# Side-chain swaps in a nanobody against TcyN

The target was TcyN, the ATP-binding protein of a bacterial L-cystine importer. The site combined loops, a short stretch of strand and several helices, with hydrophobic patches lying between charged side chains.

Target sequence: MLELKNIHKSFGEREILSGVNLKLEKGNVYTLMGANGSGKTTLFNIITNFLKADKGAVFFKKKRIDNLSPVTINSLGITRTFQNLRLIEGLTVKENILLAFKGNKGEKIWNALLPGIFLKDDKNSFEQKANEIIRKVFLDDVAESNAGEISYGQQKLLTLGCCLANDADLLLLDEPVAGINPIYWGKIITIINEVKAVGKTILLIEHHADFIKTISDALLFLNDGTLNIFDDYNQLRNNPQAQEAYL

Starting nanobody (VHH): EVQLVESGGGLVQPGGSLRLSCAASGRTISDLNMAWFRQAPGQEREFVAGILRVRGTTLYADSVRGRFTNSRDNSKNTLYLQMNSLRAEDTAVYYCAAIEVIYVLYYDSPNFYDYWGQGTLVTVSS

In silico complex, binder last:
């Protein structure tokens, strides 16, 4: 699915990544852990080519992607979230989801938002898909509310809904439960499990042990520029280097 | 094909005002998602303001919110950026950009826009 080979990255004299190797298998949930400043967001930026690595290569489905634009990488089946939610606050929940459908169908999505005769059959199909996603992310009651008027927890759910609409094969989720009431964790876990059940792959950044234990198939620990893999949280917790550096 | 021509740049004192224009041809601007970007010397292009096809919904970067107003005149096929309370850090080349289809996840990314003008220079100095 995704492969990083010998990724290096420095900022001036600071070496943040020192030969990172990674291979993600299709259909699993991986959690990327590490202290603040360990290079977690740098790694997401390199995978999506918002930032270029100093050395190494990135492969997706055996195709080298580290020379492609972020837009091209998204079209190949990688989507990501950002710490700053990228919602259009003046548009409704449904409209935000409609604008997250990818590819050359975007013209048809615009016709569904603007009445027209050219794409009548496609309008009904996209609206039906958007309503299905709204239900899957627990936003039925606020579907016609502006995204700026719903709670932060609901905005996190809407962000996941936009990822579902983008229909990528690999989802990079940046702290999906950060800053929200734990009562929303159950909903987010449900969404993640449904995404995994349809065969998609997830790489997420988190640090909440109870959340991580629930959703992770494997843990990735980034420390001192290197990446280590653990089968579960207990294996990580019992590792002396993880205890010294992070836990 | 869509062509965009910016105008209205110039020298202005801090606290002053300027209005930028972006004249479009080849397509009706109400059928486009349009944005303003700016680029200071040695920096990357950054998003300033946008106006969407759907209901003319406007977007603003935090750095300009409350000071800049994005609008359009469909009869003149022209996008406007009214810039008030200008500061030295607003000095940049301002670009008009457009795309037929916008993604909610990437609306502030310059790599996502298909059509670009040549830019107009705005200098804010005392």
């Amino acid at each position: 699915m995704l492969e990083l080979k010998n990724i290096h990255k420095s900022f001036g004299e600071r070496e943040i990544l020192s030969g990172v190797n990674l291979k993600l298998e299709k259909g699993n949930v991986y959690t990327l852990m590490g202290a603040n400043g360990s290079g977690k967001t740098t790694l997401f930026n390199i995978i999506t080519n918002f930032l270029k690595a100093d050395k190494g290569a990135v492969f997706f489905k055996k195709k080298r992607i580290d020379n492609l634009s972020p837009v091209t990488i998204n079209s190949l089946g990688i989507t990501r979230t950002f710490q700053n939610l990228r919602l259009i606050e003046g548009l409704t929940v449904k409209e935000n989801i409609l604008l997250a459908f990818k590819g050359n169908k975007g013209e048809k999505i615009w016709n569904a938002l603007l009445p027209g005769i050219f794409l009548k059959d496609d309008k009904n199909s996209f609206e039906q898909k958007a309503n299905e996603i709204i239900r899957k992310v627990f936003l039925d009651d606020v579907a016609e509310s502006n995204a700026g008027e719903i709670s932060y927890g609901q905005q996190k759910l809407l962000t996941l809904g936009c990822c579902l609409a983008n229909d990528a094969d690999l989802l990079l989720l940046d702290e999906p439960v950060a800053g929200i009431n734990p009562i929303y964790w159950g909903k987010i876990i449900t969404i993640i499990n449904e995404v995994k059940a349809v065969g998609k792959t997830i790489l997420l950044i988190e640090h909440h042990a109870d959340f991580i234990k629930t959703i992770s198939d494997a843990l990735l620990f980034l420390n001192d520029g290197t990446l280590n893999i653990f089968d579960d949280y207990n294996q990580l917790r019992n590792n002396p280097q993880a205890q010294e550096a992070y836990l | 094909e869509v062509q965009l021509v910016e105008s209205g740049g110039g020298l202005v004192q801090p606290g002053g005002s300027l209005r930028l224009s972006c004249a479009a041809s080849g397509r009706t601007i109400s059928d486009l998602n349009m944005a303003w970007f700016r680029q200071a010397p040695g920096q990357e292009r950054e998003f300033v303001a946008g106006i969407l096809r759907v209901r003319g919904t406007t977007l603003y970067a935090d750095s300009v919110r409350g000071r800049f107003t994005n609008s359009r005149d469909n009869s003149k096929n022209t996008l406007y950026l009214q810039m008030n309370s200008l500061r030295a850090e607003d000095t940049a080349v301002y670009y008009c950009a457009a795309i037929e289809v916008i993604y909610v996840l990437y609306y502030d990314s310059p790599n996502f826009y298909d059509y670009w003008g040549q830019g107009t220079l705005v200098t804010v100095s005392s």

Every structure and binding change here came from computation, not experiment. Residues are numbered sequentially along each chain, without an antibody numbering scheme, and belong to the binder unless identified as the target's.

At the start, CDR2 lay against target Ile88, Gly90, Leu91 and Glu95, while CDR3 reached target Phe50, Arg86, Leu99 and Cys162, among others. Each variant was made from the best design so far, called the reference.

## Variant 1

The binder bearing Thr57→Val, Val101→Arg and Leu105→Phe was predicted to engage the target more tightly than the starting design, and became the reference.

In CDR3, Phe105 kept leucine's backbone hydrogen bond to target Arg86 and extended its packing from target Cys162 to Thr159 and Cys163, suggesting that the ring filled this helical patch better. Arg101 traded packing on target Gly106 and Trp110 for a salt bridge with target Glu107. In CDR2, Val57 covered target Gly90 and Leu91 as threonine had. No swap could be credited alone.

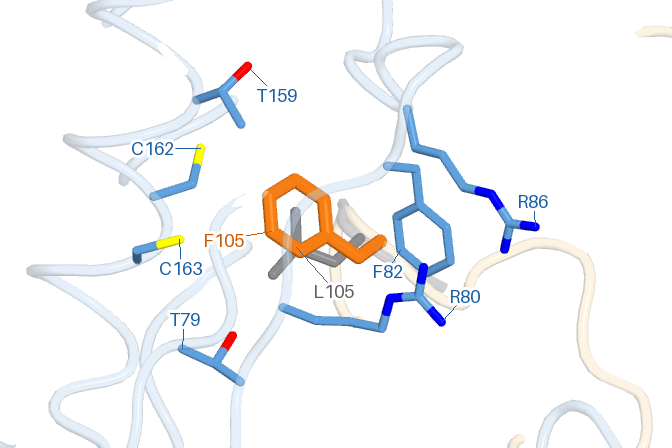
Leu105→Phe near target Arg86, Thr159, Cys162 and Cys163, with the old side chain gray, the new one orange and target residues blue. In every panel, a dashed line is a polar contact in that particular model; the text follows the consensus of the predictions, so the two can differ.

## Variant 2

With Glu100→His and Phe105→Glu, engagement was expected to be severely impaired, so the reference stood.

Position 100 in CDR3 went from grazing target Lys108 to having no lasting contact. Glu105 lost the ring's packing and the backbone bond to target Arg86, and only brushed its surroundings. A carboxylate probably suited this largely nonpolar patch poorly, despite the target arginines nearby.

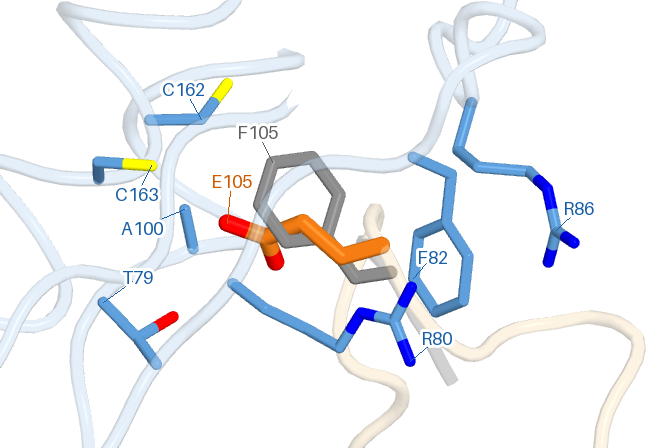
Phe105→Glu near target Arg80, Phe82, Arg86, Cys162 and Cys163.

## Variant 3

For the Val54→Ile, Tyr107→Arg variant, predicted affinity rose, and both swaps were carried forward.

The larger Ile54 in CDR2 kept the contact with target Leu91 and also reached target Glu95. In CDR3, Tyr107 had rested on target Ile88, whereas Arg107 lay along target Arg86 and hydrogen-bonded to its backbone. The added contacts may have outweighed the repulsion between the arginines.

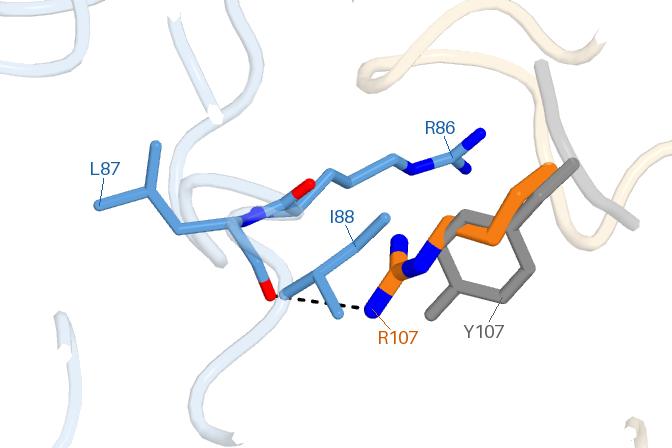
Tyr107→Arg beside target Arg86, Leu87 and Ile88.

## Variant 4

With Arg53→Ala, Ile54→Val and Phe105→Leu, the modelled interface bound far worse, and the swaps were dropped.

No reliable binding arrangement emerged, so new contacts could not be read. Val54 and Leu105 restored smaller residues that the starting design had tolerated. That cast some suspicion on CDR2's Arg53, which had rested on target Leu114, but its loss was not tested alone.

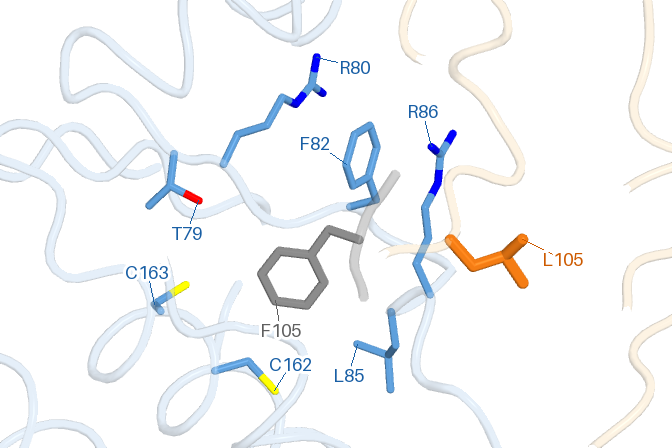
Phe105→Leu, laid onto the reference pose, near target Phe82, Arg86, Cys162 and Cys163.

## Variant 5

Modelling Tyr103→Asp with Phe112→Val suggested poorer binding, and the reference was kept.

Both positions lay in CDR3. Tyr103 had only grazed target Leu99 and Asn166, and Asp103 kept just the former contact. Val112 still met target Val71. The clearer loss was at Val104, which gave up its backbone hydrogen bond with target Leu99 and its packing on target Cys162. The tyrosine may have helped hold its neighbour in place.

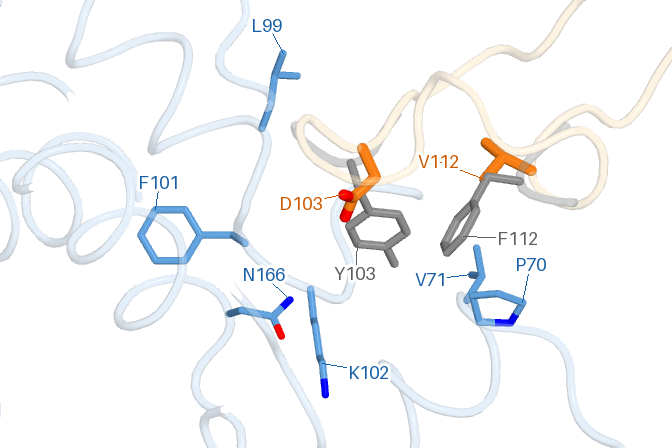
Tyr103→Asp and Phe112→Val, with target Pro70, Val71, Leu99 and Asn166.

## Variant 6

The binder bearing Arg53→Met and Arg55→Asn was predicted to engage the target far less tightly than the reference, and was set aside.

It could not be placed with confidence. Arg53 had lain against target Leu114, and Arg55 had formed a salt bridge with Glu95 on a target helix. Short, neutral asparagine could not replace that charge pair, a plausible cause, although the two CDR2 swaps were not separated.

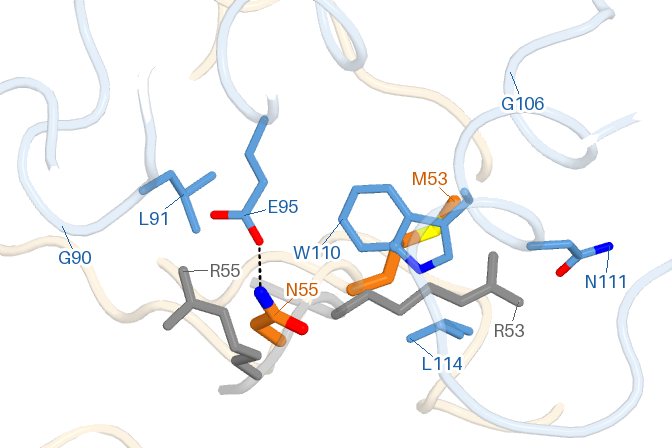
Arg55→Asn and Arg53→Met, with target Leu91, Glu95, Trp110 and Leu114.

## Variant 7

With Leu52→Tyr, Arg55→Pro and Asp108→Tyr, engagement was expected to be greatly impaired, and none was retained.

The binder's position became uncertain. The swaps removed the charges that had paired Arg55 with target Glu95 and CDR3's Asp108 with target Arg86. Tyrosine may also have been too bulky where Leu52 had fitted against target Ile88 and Leu91, and proline may have distorted CDR2.

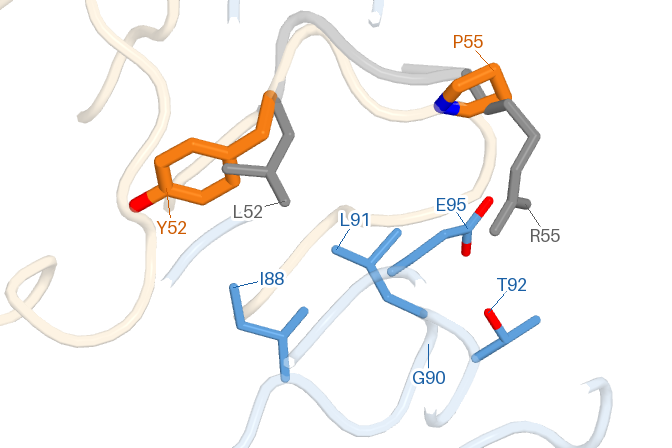
Arg55→Pro and Leu52→Tyr, laid onto the reference pose, near target Ile88, Leu91 and Glu95.

## Variant 8

For the Ser109→Glu, Asn111→Phe variant, computed affinity rose, making it the new reference.

Both swaps lay in CDR3. Ser109 had only skimmed target Phe50, while Glu109 packed against it and joined Asp108 in pairing with target Arg86. Asn111 had touched target Pro70, while Phe111 spread across target Phe50, Pro70 and Val71, a surface suited to a hydrophobic ring. Together these gains apparently outweighed losses elsewhere, including Arg107's backbone bond to target Arg86 and Phe112's contact with target Val71.

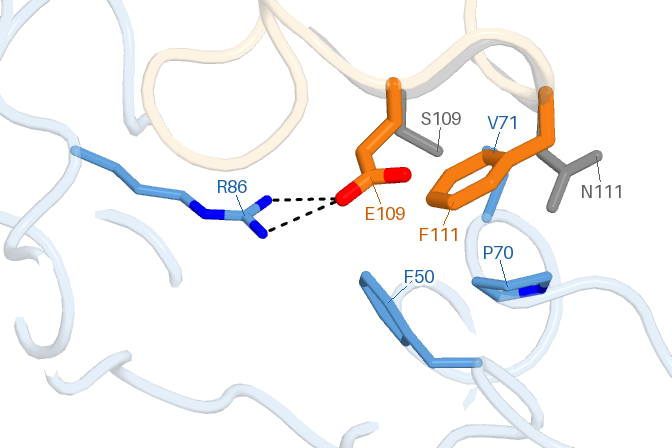
Asn111→Phe and Ser109→Glu beside target Phe50, Pro70, Val71 and Arg86.

## Variant 9

With Arg55→Gln, Leu59→Lys and Tyr106→Lys, the interface was predicted to bind far worse, leaving the reference unchanged.

No dependable pose was found. Glutamine lacked the charge with which Arg55 had held target Glu95. The lysines put charges where CDR2's Leu59 had covered target Ile88 and CDR3's Tyr106 had covered target Phe50, Val71 and Asn74. Any of these changes could have contributed.

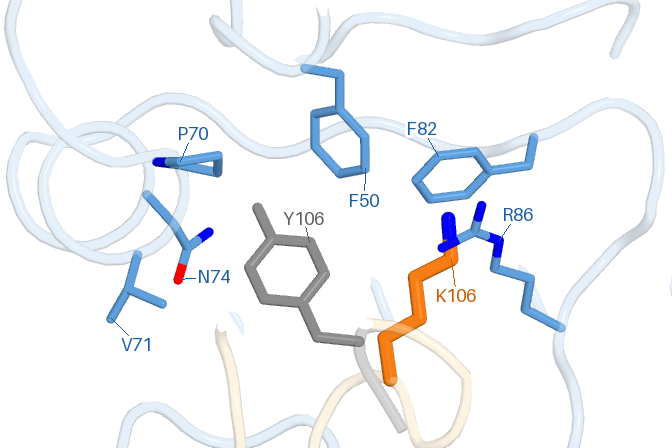
Tyr106→Lys, laid onto the reference pose, near target Phe50, Val71, Asn74 and Arg86.

## Variant 10

Modelling Val57→Asn, Arg107→Glu and Phe111→Ile suggested much poorer binding, and the variant was discarded.

Glu107 might have been expected to complement target Arg86, but the complex had no trustworthy arrangement. With Asp108 and Glu109 alongside, another acid may have been excessive. Alternatively, polar Asn57 may have suited target Gly90 and Leu91 poorly, or Ile111 may have failed to span the ring's patch.

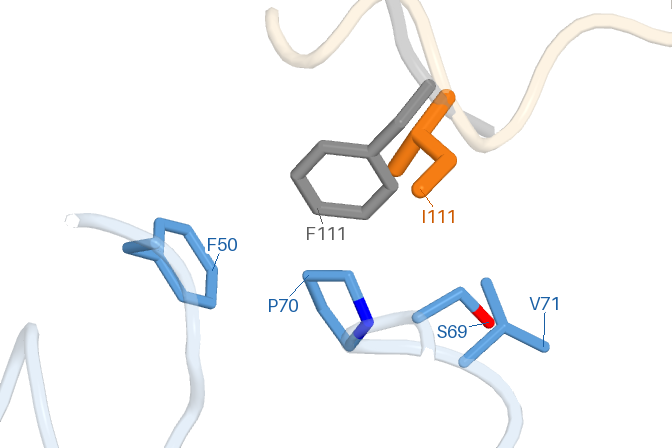
Phe111→Ile, laid onto the reference pose, near target Phe50, Pro70 and Val71.

## Variant 11

The binder bearing Leu52→Ile, Arg55→Leu and Arg107→Leu was predicted to engage the target far less tightly, so the reference held.

Its placement was unresolved. Leu107 removed the like-charge pairing with target Arg86, and Ile52 was a modest change of shape. Leu55, however, could supply neither arginine's salt bridge with target Glu95 nor its hydrogen bond to the target Gly90 backbone, making it the likeliest cause.

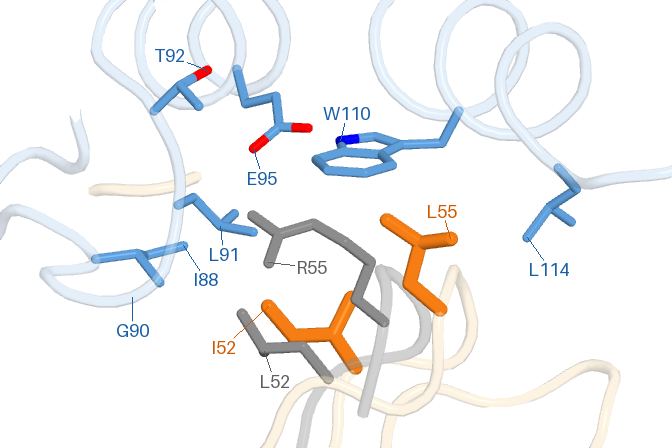
Arg55→Leu and Leu52→Ile, with target Ile88, Gly90, Leu91 and Glu95.

## Variant 12

With Val57→Glu and Tyr103→Ser, engagement was expected to be impaired, and neither swap was kept.

In this reference, Tyr103 hydrogen-bonded to target Thr79 and Asn166 and packed on target Ala100. Ser103, presumably too short to do so, merely brushed target Asn104. Glu57 still lay on target Gly90 and Leu91, but Leu52 lost target Leu91 and Arg55 lost its bond to target Gly90. Some new contacts by Phe105 and Arg107 apparently did not compensate.

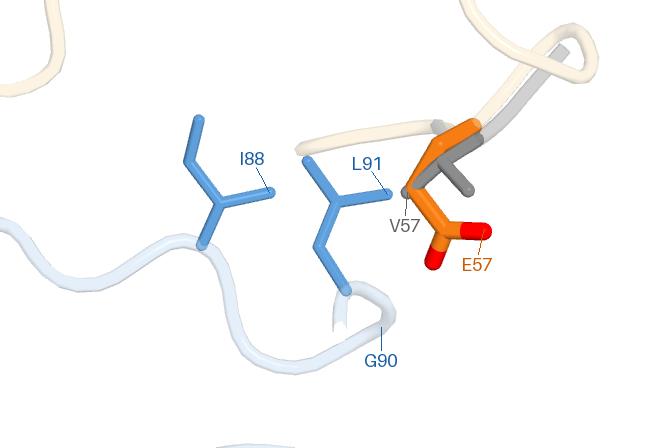
Val57→Glu beside target Ile88, Gly90 and Leu91.

## Variant 13

For the Arg55→His, Leu59→Glu variant, predicted affinity fell steeply, and the reference remained.

No convincing complex formed in the model. Histidine, shorter and mostly neutral, was unlikely to reproduce arginine's hold on target Gly90 and Glu95. Glu59 also put a charge where leucine had met hydrophobic target Ile88.

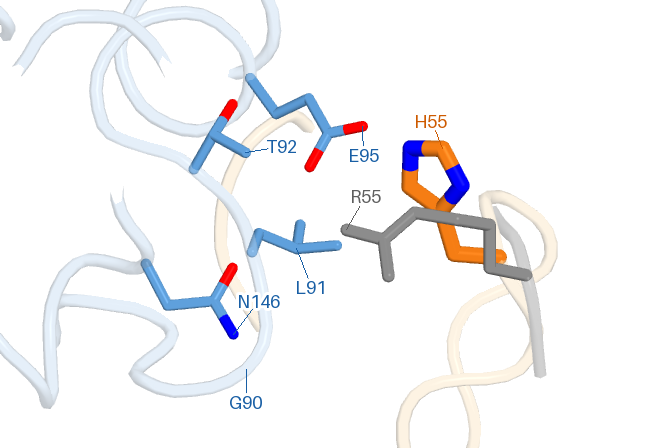
Arg55→His, laid onto the reference pose, near target Gly90, Leu91 and Glu95.

## Variant 14

With Ile102→Leu and Tyr106→Ala, the computed interface bound far worse, and both CDR3 swaps were rejected.

Ile102 had packed on target Leu99, whereas Leu102 only grazed target Leu99 and Ile88. Ala106 kept none of tyrosine's contacts with target Phe50, Val71 and Asn74, and Phe111 lost target Val71, although Phe112 regained it. Removing the ring probably mattered most, but leucine's different branching may have added to the cost.

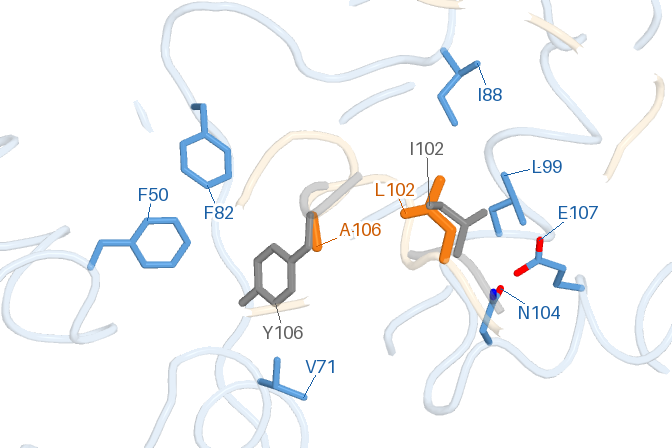
Tyr106→Ala and Ile102→Leu, with target Phe50, Val71, Ile88 and Leu99.

## Variant 15

Modelling Arg55→Leu, Arg101→Asn and Val104→Ala suggested much poorer binding, so the reference was retained.

The pose was too uncertain to interpret. Besides removing Arg55's charge, the swaps shortened Arg101, by then resting on target Gly103, and trimmed Val104, which had nestled among target Ile88, Leu99, Ala100 and Cys162. Alanine would probably have left that hydrophobic space underfilled.

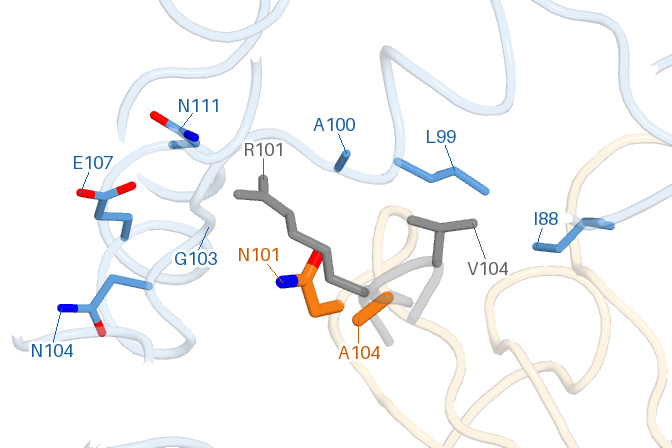
Val104→Ala and Arg101→Asn, laid onto the reference pose, near target Ile88, Leu99, Ala100 and Gly103.

## Variant 16

The binder bearing Phe105→Ile, Arg107→Lys and Asp114→Gln was predicted to engage the target far less tightly than the reference, and was not adopted.

Ile105 kept the backbone bond to target Arg86 but lost the ring's packing on target Phe82, Thr159, Cys162 and Cys163. Neighbouring Tyr103 and Val104 also shed contacts. Lys107 moved from target Arg86 to Ile88, and CDR3 position 114 made no lasting contact either way. The missing ring seemed the strongest explanation.

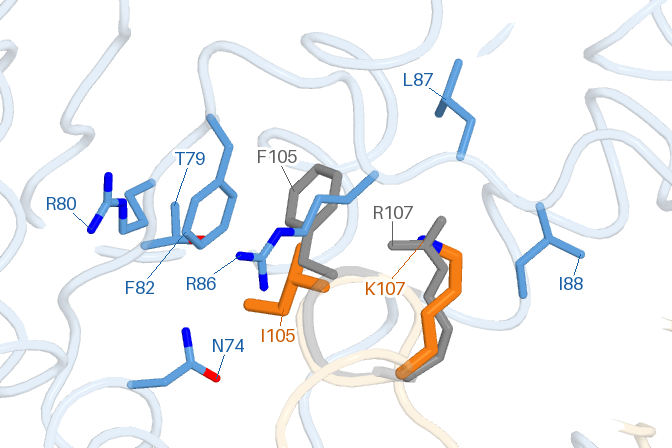
Phe105→Ile and Arg107→Lys, with target Arg80, Phe82, Arg86 and Ile88.

## The resulting design

Variant 8 was the best overall, with a confidently modelled interface and far better predicted binding than the start. It carried Val54→Ile, Thr57→Val, Val101→Arg, Tyr107→Arg, Leu105→Phe, Ser109→Glu and Asn111→Phe.

Final sequence: EVQLVESGGGLVQPGGSLRLSCAASGRTISDLNMAWFRQAPGQEREFVAGILRIRGVTLYADSVRGRFTNSRDNSKNTLYLQMNSLRAEDTAVYYCAAIERIYVFYRDEPFFYDYWGQGTLVTVSS

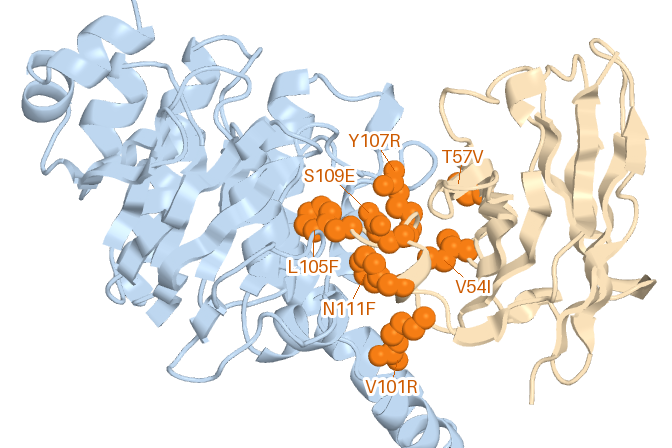
The final complex, with the target pale blue, the binder pale orange and side chains that differ from the start as orange spheres.

## What this target wants from a binder

The predictions favored a CDR3 rich in aromatic and hydrophobic side chains. Phe105 covered target Phe82, Thr159, Cys162 and Cys163, while Tyr106 and Phe111 shared the patch around target Phe50 and Val71. Ile102 and Val104 fitted against target Leu99, and Tyr103 reached target Thr79 and Asn166 with hydrogen bonds. In CDR2, they favored aliphatic residues at 52, 54, 57 and 59 over the target surface from Ile88 to Leu91.

Around this core, they favored complementary charges: Arg55 for target Glu95, and Asp108 and Glu109 for target Arg86. Every variant lacking Arg55 lost its reliable pose, though each also carried other swaps. Arg107 was accommodated beside target Arg86 despite the like charge.

The predictions argued against replacing Arg55, shrinking the CDR3 rings or putting charges on the hydrophobic patches. Because swaps always came in groups, these preferences remain inferences.